The starting design is an antibody Fv that sits against a bacterial acyl carrier protein, covering both ends of the target chain and a patch between them. All structures and outcomes here are computed, and none is measured.

Target: MSEAAVSTLIPDIKEILAQHGRFPVENLSGADDLYNAGLTSLATVAVMLALEDKFNVEFPDTMIGRRTFRSMESIAEAITQLAA

Starting design: VH: QVQLVESGGGVVRPGRSLRLSCAASGFTLSEYRMNWVRQAPGKGLEWVAYIFGTAGLTYYRDSVKGRFTISRDDSKNTLYLQMNSLRTEDTAVYYCARLSPQLDPRTGLIAYMAVWGLGTTVTVSS VL: DIVMTQSPLSLSVTPGEPASISCRSSQSLLKSNGFTRVDWYLQKPGHSPQLLIYLVSNRFSGVPDRFSGSGSGTEYTLKISRVEAEDVGVYYCMQRRQPPYTFGQGTKLEIK

Computed backbone of the complex, before any changes:
Amino acid sequence: MSEAAVSTLIPDIKEILAQHGRFPVENLSGADDLYNAGLTSLATVAVMLALEDKFNVEFPDTMIGRRTFRSMESIAEAITQLAA
Amino acid sequence: QVQLVESGGGVVRPGRSLRLSCAASGFTLSEYRMNWVRQAPGKGLEWVAYIFGTAGLTYYRDSVKGRFTISRDDSKNTLYLQMNSLRTEDTAVYYCARLSPQLDPRTGLIAYMAVWGLGTTVTVSS
Amino acid sequence: DIVMTQSPLSLSVTPGEPASISCRSSQSLLKSNGFTRVDWYLQKPGHSPQLLIYLVSNRFSGVPDRFSGSGSGTEYTLKISRVEAEDVGVYYCMQRRQPPYTFGQGTKLEIK
Repeated sequence: MSEAAVSTLIPDIKEILAQHGRFPVENLSGADDLYNAGLTSLATVAVMLALEDKFNVEFPDTMIGRRTFRSMESIAEAITQLAA
Repeated sequence: QVQLVESGGGVVRPGRSLRLSCAASGFTLSEYRMNWVRQAPGKGLEWVAYIFGTAGLTYYRDSVKGRFTISRDDSKNTLYLQMNSLRTEDTAVYYCARLSPQLDPRTGLIAYMAVWGLGTTVTVSS
Repeated sequence: DIVMTQSPLSLSVTPGEPASISCRSSQSLLKSNGFTRVDWYLQKPGHSPQLLIYLVSNRFSGVPDRFSGSGSGTEYTLKISRVEAEDVGVYYCMQRRQPPYTFGQGTKLEIK
């Protein structure tokens, strides 16, 4: 096991976005808006399921939306909150 | 080395205010859920509040809601508890504690509260 | 709020003998997917609390294997297979399923 500060999750989240997000992610920073960068509502579902599998978390319906998936940072914070 | 050091405790009269500080070293506060936990003399542990994330998501136990404010100053890497309208039942040792996430490749992201300060004592009496 | 009720509230144990502490929650702590967020702490006299067991049954780093945790739903147990003098203190269970996080009342363990 390794310590998982919010910032340390970003590489894994970026990899999942690259695999499932259907848009270019290489030049994005943690704060960049993913929907402005090309993330679609349909791809968000695929990304969410991959995150749930990777981190063994379950997003409640109240978290499923643009606020949570707006950036890699907001995703990392949500995942960390769910593991708490 | 990861460390938490509380300060700001003291003796105050009911109805007054006090601000506790928790200085963090060895990690960045905003990346973790940070908690205040208190313990009245001769009593058990009681969770008070937490703060997490850049937006500062907070939760409070009911008995302090509206009177206490948890906050942090990221430039000083310091957690605060502003305690207003203090009551005698707020008398306690106050600990700050970090919820520490861990990533296990096989089981995923887990967390536990393993980093605690030494506590600071607040006494509310007339 | 989820209430955590410990029993017994006090234990006196002969060194080398086992001890068992139970913790009951006022509602199920199970989640459909993921971990059950019940942790156990020891507070030795004059010290801050220290984590023993996280997520029901996992020993924290450096915790001796004579400590074990188990349980499900509303019933959780901490066991010490052979009590030693260094185990003296107050034991707390805690739920983190949802805020407000809540502790049990504590179980004071003493040596006979």

HC and LC mark the binder's heavy and light chains, each numbered sequentially. HC CDR-H3 runs along the target's first residues and sets HC Leu109 among target Leu9, Phe55, Ile79 and Ala83. CDR-H1 reaches target Ala5 to Ser7, CDR-H2 meets target Glu77 and Gln81, and two LC arginines hydrogen-bond to the target's last residue, Ala84.

## Candidate 1: HC 31 and 33

The variant with HC glutamate 31 to serine and HC arginine 33 to isoleucine is predicted to perform on par with the start. Serine keeps contact with target Ala5 but gives up Val6 and the hydrogen bonds to Ser7. Arginine rests against target Ala84, whereas isoleucine only grazes Thr80, Gln81 and Ala84. The two effects may be small or may cancel. The start remains the template, meaning the best design so far.

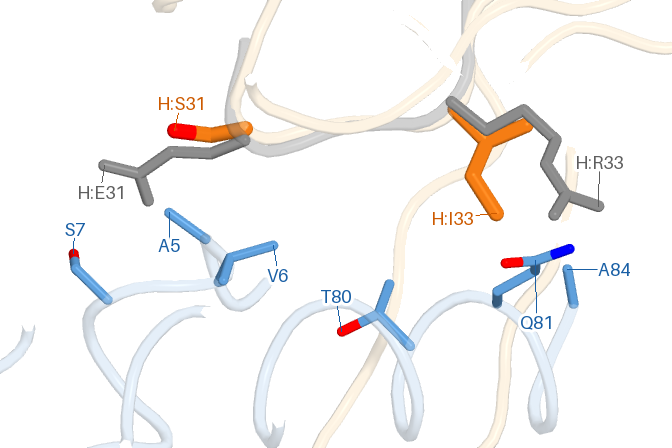
HC glutamate 31 to serine and arginine 33 to isoleucine near target Ser7, Gln81 and Ala84, with old side chains gray, new ones orange and target residues blue. Each close-up shows one of several predicted models, with close polar atoms joined by dashes; some don't hold up in repeat predictions, and the text doesn't count them.

## Candidate 2: HC 101

HC proline 101 to phenylalanine is, in summary, a predicted improvement. The backbone hydrogen bond to target Ala4 survives, and packing extends from Ala4 and Thr80 to Ala83 and Ala84. The broad ring probably covers these small, methyl-bearing residues more fully. This candidate becomes the template.

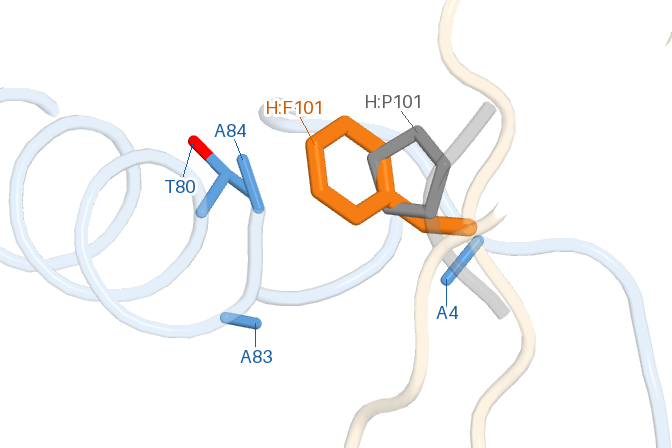
HC proline 101 to phenylalanine among target Ala4, Thr80, Ala83 and Ala84.

## Candidate 3: HC 99

The call for HC leucine 99 to isoleucine is that predicted binding is up. Both isomers lie against target Ala84. Elsewhere, LC Arg37 gains contact with target Ala83, while HC Ile110 loses target Met1. These shifts do not clearly explain the gain. Isoleucine is carried forward.

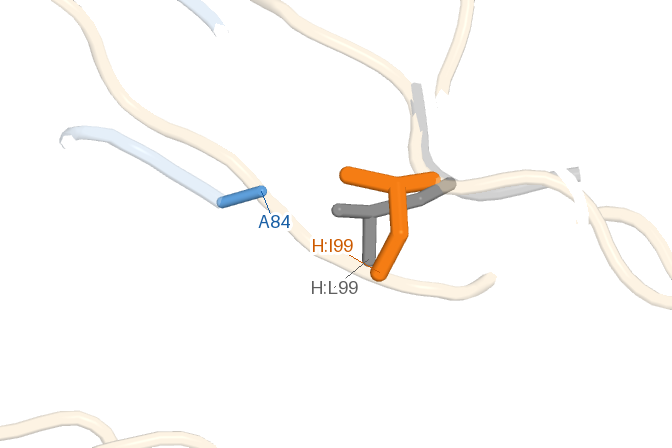
HC leucine 99 to isoleucine beside target Ala84.

## Candidate 4: HC 31 and 101

Under HC glutamate 31 to threonine and HC phenylalanine 101 to leucine, the interface is expected to become far weaker. In the template, glutamate hydrogen-bonds to target Val6 and Ser7, and the ring covers Ala4, Thr80 and Ala84. The variant cannot be placed reliably, and this pair alone cannot apportion the loss. Neither mutation is kept.

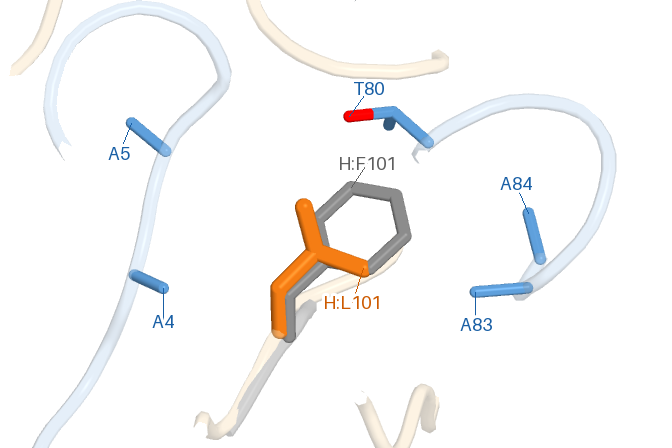
HC phenylalanine 101 to leucine near target Ala4, Thr80 and Ala84.

## Candidate 5: HC 101

Judged against the template, HC phenylalanine 101 to asparagine confers diminished predicted binding. Asparagine holds on to target Ala4 and adds a hydrogen bond to its backbone, but loses Thr80 and Ala84. A few contacts elsewhere also go. The extra bond apparently cannot repay the lost nonpolar packing, and phenylalanine stays.

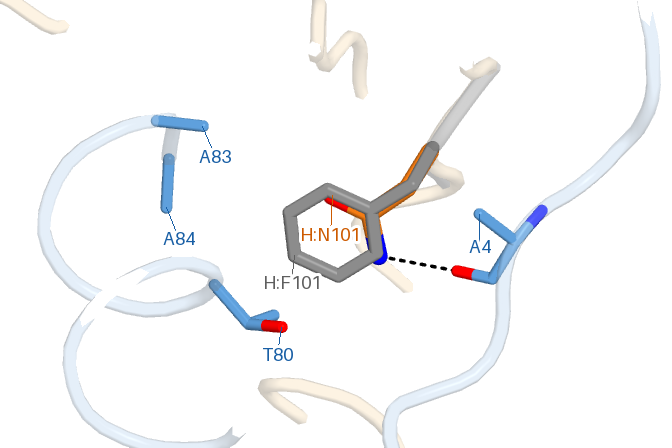
HC phenylalanine 101 to asparagine near target Ala4, Thr80 and Ala84.

## Candidate 6: HC 107 and 111

HC threonine 107 to aspartate with HC alanine 111 to tryptophan registers as a large predicted regression. The threonine's backbone hydrogen-bonds to target Asn56, and the alanine just brushes Ala83 and Ala84. No dependable pose emerges for the variant. Crowding by tryptophan, the new charge or both could be responsible, and the template stands.

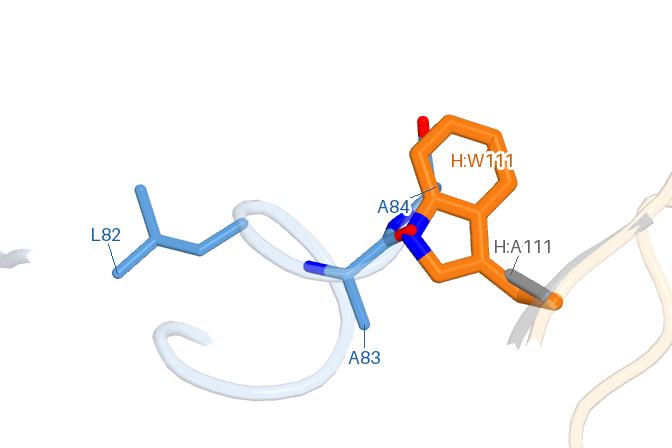
HC alanine 111 to tryptophan, overlaid on the template pose near target Leu82, Ala83 and Ala84.

## Candidate 7: HC 101

The HC phenylalanine 101 to glutamate variant is predicted to perform far worse than the template. Its placement is uncertain, but it would put a charge where the ring covers target Ala4, Thr80 and Ala84. Stripping water from a carboxylate on this mostly nonpolar patch is probably costly. The mutation is dropped.

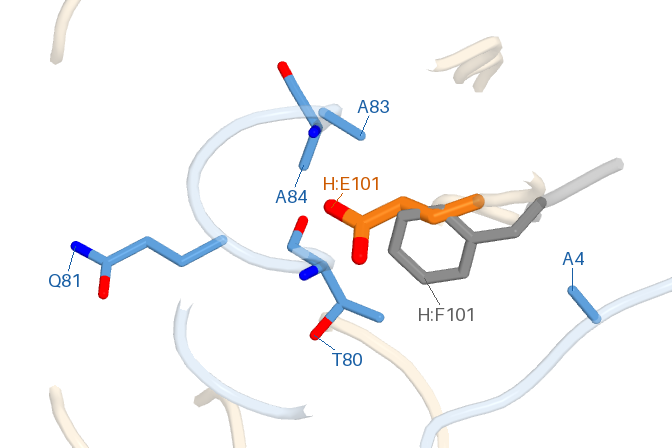
HC phenylalanine 101 to glutamate, overlaid on the template pose near target Ala4, Thr80 and Ala84.

## Candidate 8: HC 103

HC leucine 103 to glutamate amounts to a large predicted setback. Leucine pairs its backbone with target Ser2 and leans on Phe55, while the variant has no trustworthy pose. Glutamate is a poor partner for that aromatic surface, and nearby target Asp12 may repel it. Leucine is retained.

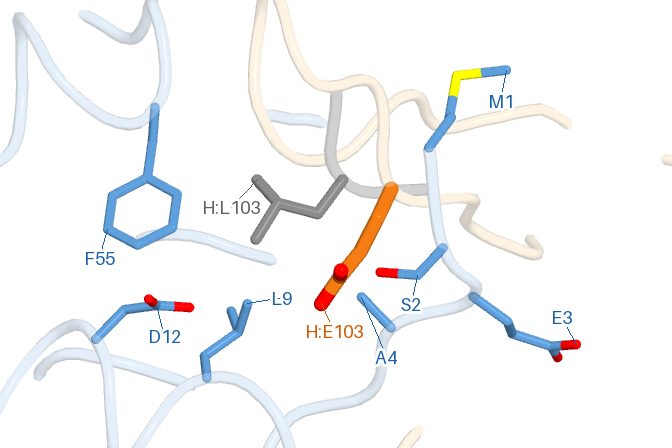
HC leucine 103 to glutamate, overlaid on the template pose near target Ser2, Asp12 and Phe55.

## Candidate 9: LC 96

For LC arginine 96 to leucine, predicted binding is sharply down. Arginine hydrogen-bonds to the backbone of target Ala84, where its positive charge may also complement the terminal carboxylate. Leucine can offer neither interaction, a plausible reason why the variant finds no clear seat. The template is unchanged.

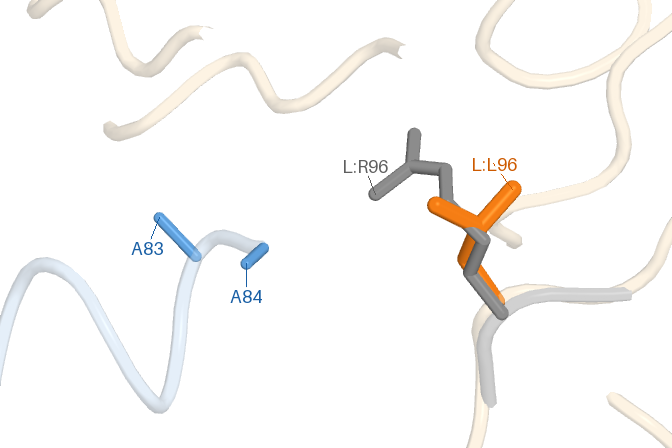
LC arginine 96 to leucine, overlaid on the template pose beside target Ala83 and Ala84.

## Candidate 10: HC 31

Under HC glutamate 31 to threonine alone, the modelled interface becomes far weaker. The new contacts are uncertain, but this mutation could by itself account for candidate 4. Threonine may be too short to reproduce glutamate's bonds to target Val6 and Ser7. Since serine is tolerated in candidate 1, branching or the surrounding sequence probably matters too. Glutamate stays.

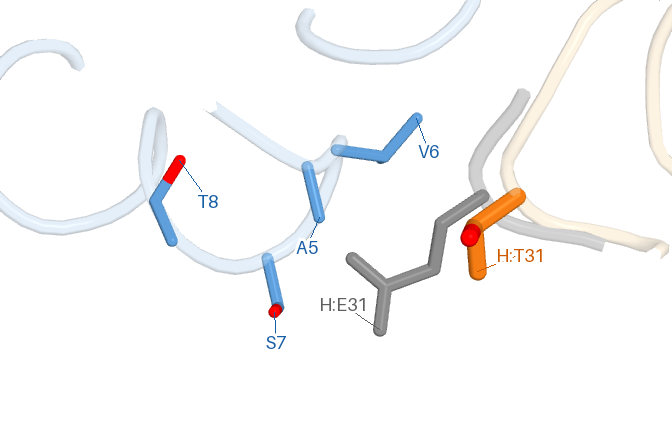
HC glutamate 31 to threonine beside target Ala5, Val6, Ser7 and Thr8.

## Candidate 11: LC 96

Relative to the template, LC arginine 96 to tryptophan greatly diminishes predicted binding. With no reliable pose, the fate of the bond to target Ala84 is unknown. Tryptophan can donate a hydrogen bond but, like leucine, lacks arginine's charge and flexible reach, which may be what matters here. It is not kept.

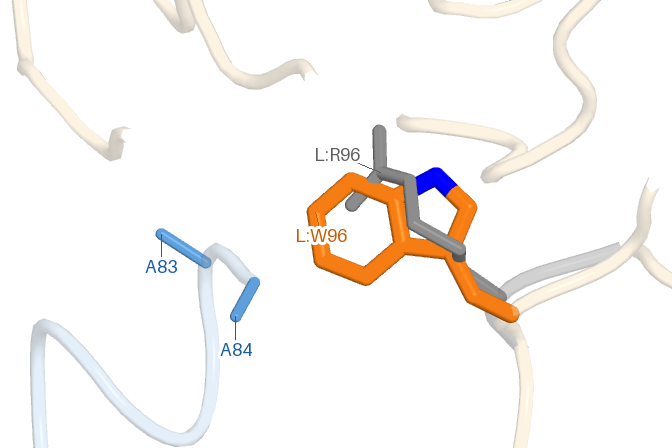
LC arginine 96 to tryptophan, overlaid on the template pose beside target Ala83 and Ala84.

## Candidate 12: HC 99

HC isoleucine 99 to tyrosine marks a large computed regression from the template. Isoleucine sits against target Ala84, whereas the tyrosine variant cannot be positioned with confidence. A space that accepts leucine or isoleucine may be too tight for a long, rigid ring. Isoleucine remains.

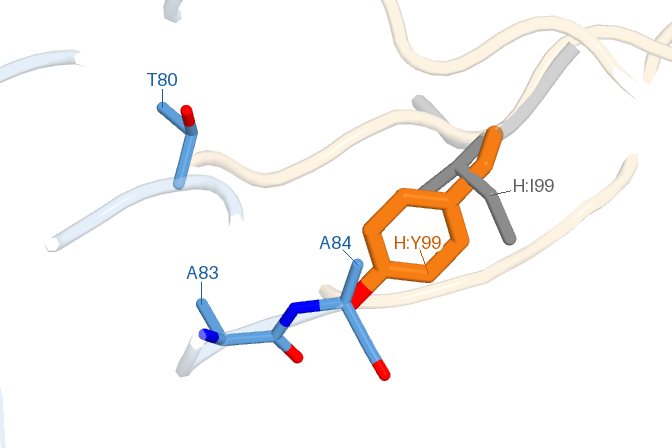
HC isoleucine 99 to tyrosine, overlaid on the template pose near target Thr80, Ala83 and Ala84.

## Candidate 13: HC 33 and 57

The variant with HC arginine 33 to isoleucine and HC leucine 57 to asparagine is predicted to perform far better than the template. Isoleucine keeps the packing against target Gln81 but loses arginine's hydrogen bond there and its contact with Ala84. Asparagine skims target Arg67, where leucine has no lasting contact.

Elsewhere, HC Glu31 gains a backbone pairing with target Val6, and LC Asn33 gains hydrogen bonds to target Asn56, while some packing is lost. The benefit may come from the whole interface resettling, and neither mutation can be credited alone. Both enter the template.

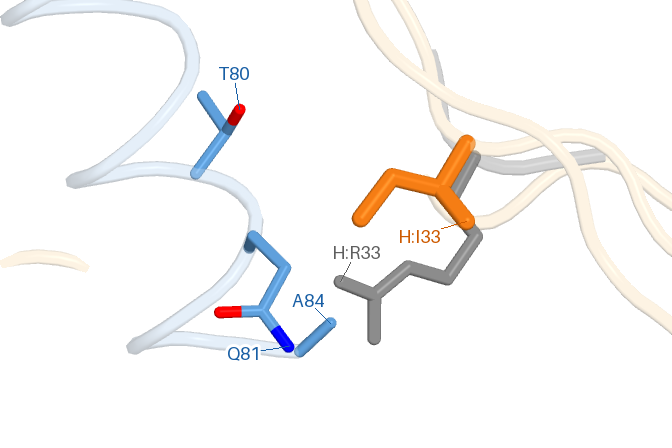
HC arginine 33 to isoleucine beside target Thr80, Gln81 and Ala84.

## Candidate 14: HC 53 and LC 101

HC glycine 53 to histidine with LC tyrosine 101 to leucine is a predicted setback. Glycine scarcely meets target Glu77, whereas histidine contacts Val6 and Glu77 and bonds to the latter through its backbone. Leucine loses tyrosine's faint touch on target Ala84. Further hydrogen bonds appear elsewhere, so the contacts do not explain the decline. Both mutations are set aside.

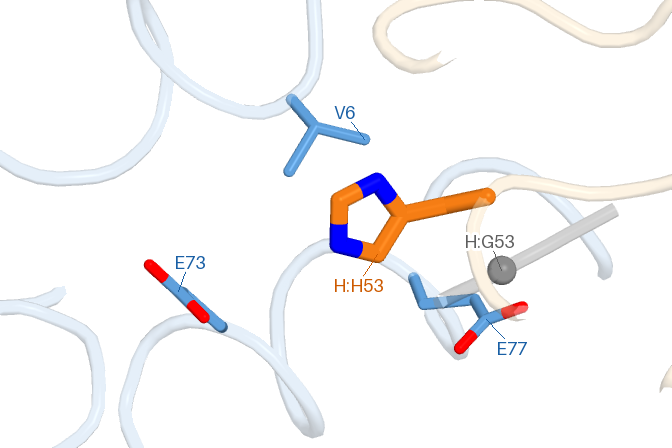
HC glycine 53 to histidine near target Val6, Glu73 and Glu77.

## Candidate 15: HC 31 and 103

With HC glutamate 31 to glycine and HC leucine 103 to isoleucine, predicted binding falls steeply. Glycine keeps the backbone bond to target Val6 but loses Ala5 and Ser7. Isoleucine touches target Leu9 instead of Phe55 and loses the backbone bond to Ser2, while HC Gln102 and Asp104 release target Met1. Either mutation could loosen the hold on the target's N-terminal stretch, and neither is kept.

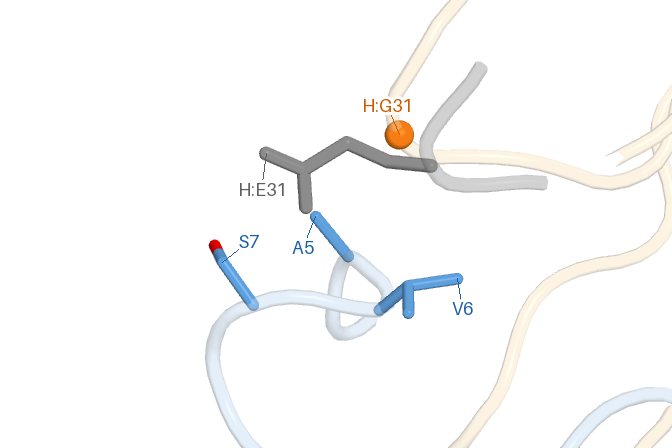
HC glutamate 31 to glycine beside target Ala5, Val6 and Ser7.

## What the target asks of a binder

Candidate 13 is the best design overall, ranking far above the start with a confidently predicted interface. It differs from the start by HC Ile33, Asn57, Ile99 and Phe101.

Final design: VH: QVQLVESGGGVVRPGRSLRLSCAASGFTLSEYIMNWVRQAPGKGLEWVAYIFGTAGNTYYRDSVKGRFTISRDDSKNTLYLQMNSLRTEDTAVYYCARISFQLDPRTGLIAYMAVWGLGTTVTVSS VL: DIVMTQSPLSLSVTPGEPASISCRSSQSLLKSNGFTRVDWYLQKPGHSPQLLIYLVSNRFSGVPDRFSGSGSGTEYTLKISRVEAEDVGVYYCMQRRQPPYTFGQGTKLEIK

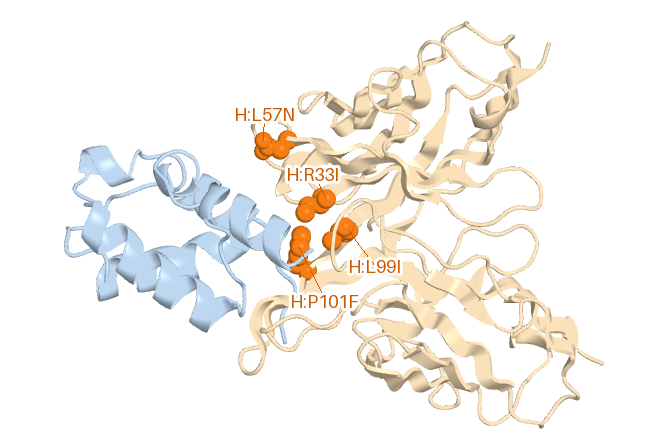
The final complex, with the target pale blue, the binder pale orange and side chains that differ from the start as orange spheres.

The predictions favor a nonpolar core in CDR-H3: an aromatic ring at HC 101 over target Ala4 and Thr80, isoleucine at HC 99 against target Ala84, and leucine at HC 103 against target Phe55. HC Leu109 and the salt bridge from HC Arg98 to target Glu3 also persist, though neither is varied.

Around that core, they favor long polar side chains, with HC Glu31 bonding to target Ser7 and LC Arg96 to the backbone of target Ala84. HC Ile33 and Asn57 are supported as a pair.

They disfavor polar or acidic residues at HC 101, glutamate at HC 103, tyrosine at HC 99, threonine at HC 31 and hydrophobic replacements for LC Arg96. Extra hydrogen bonds alone do not ensure better predicted binding.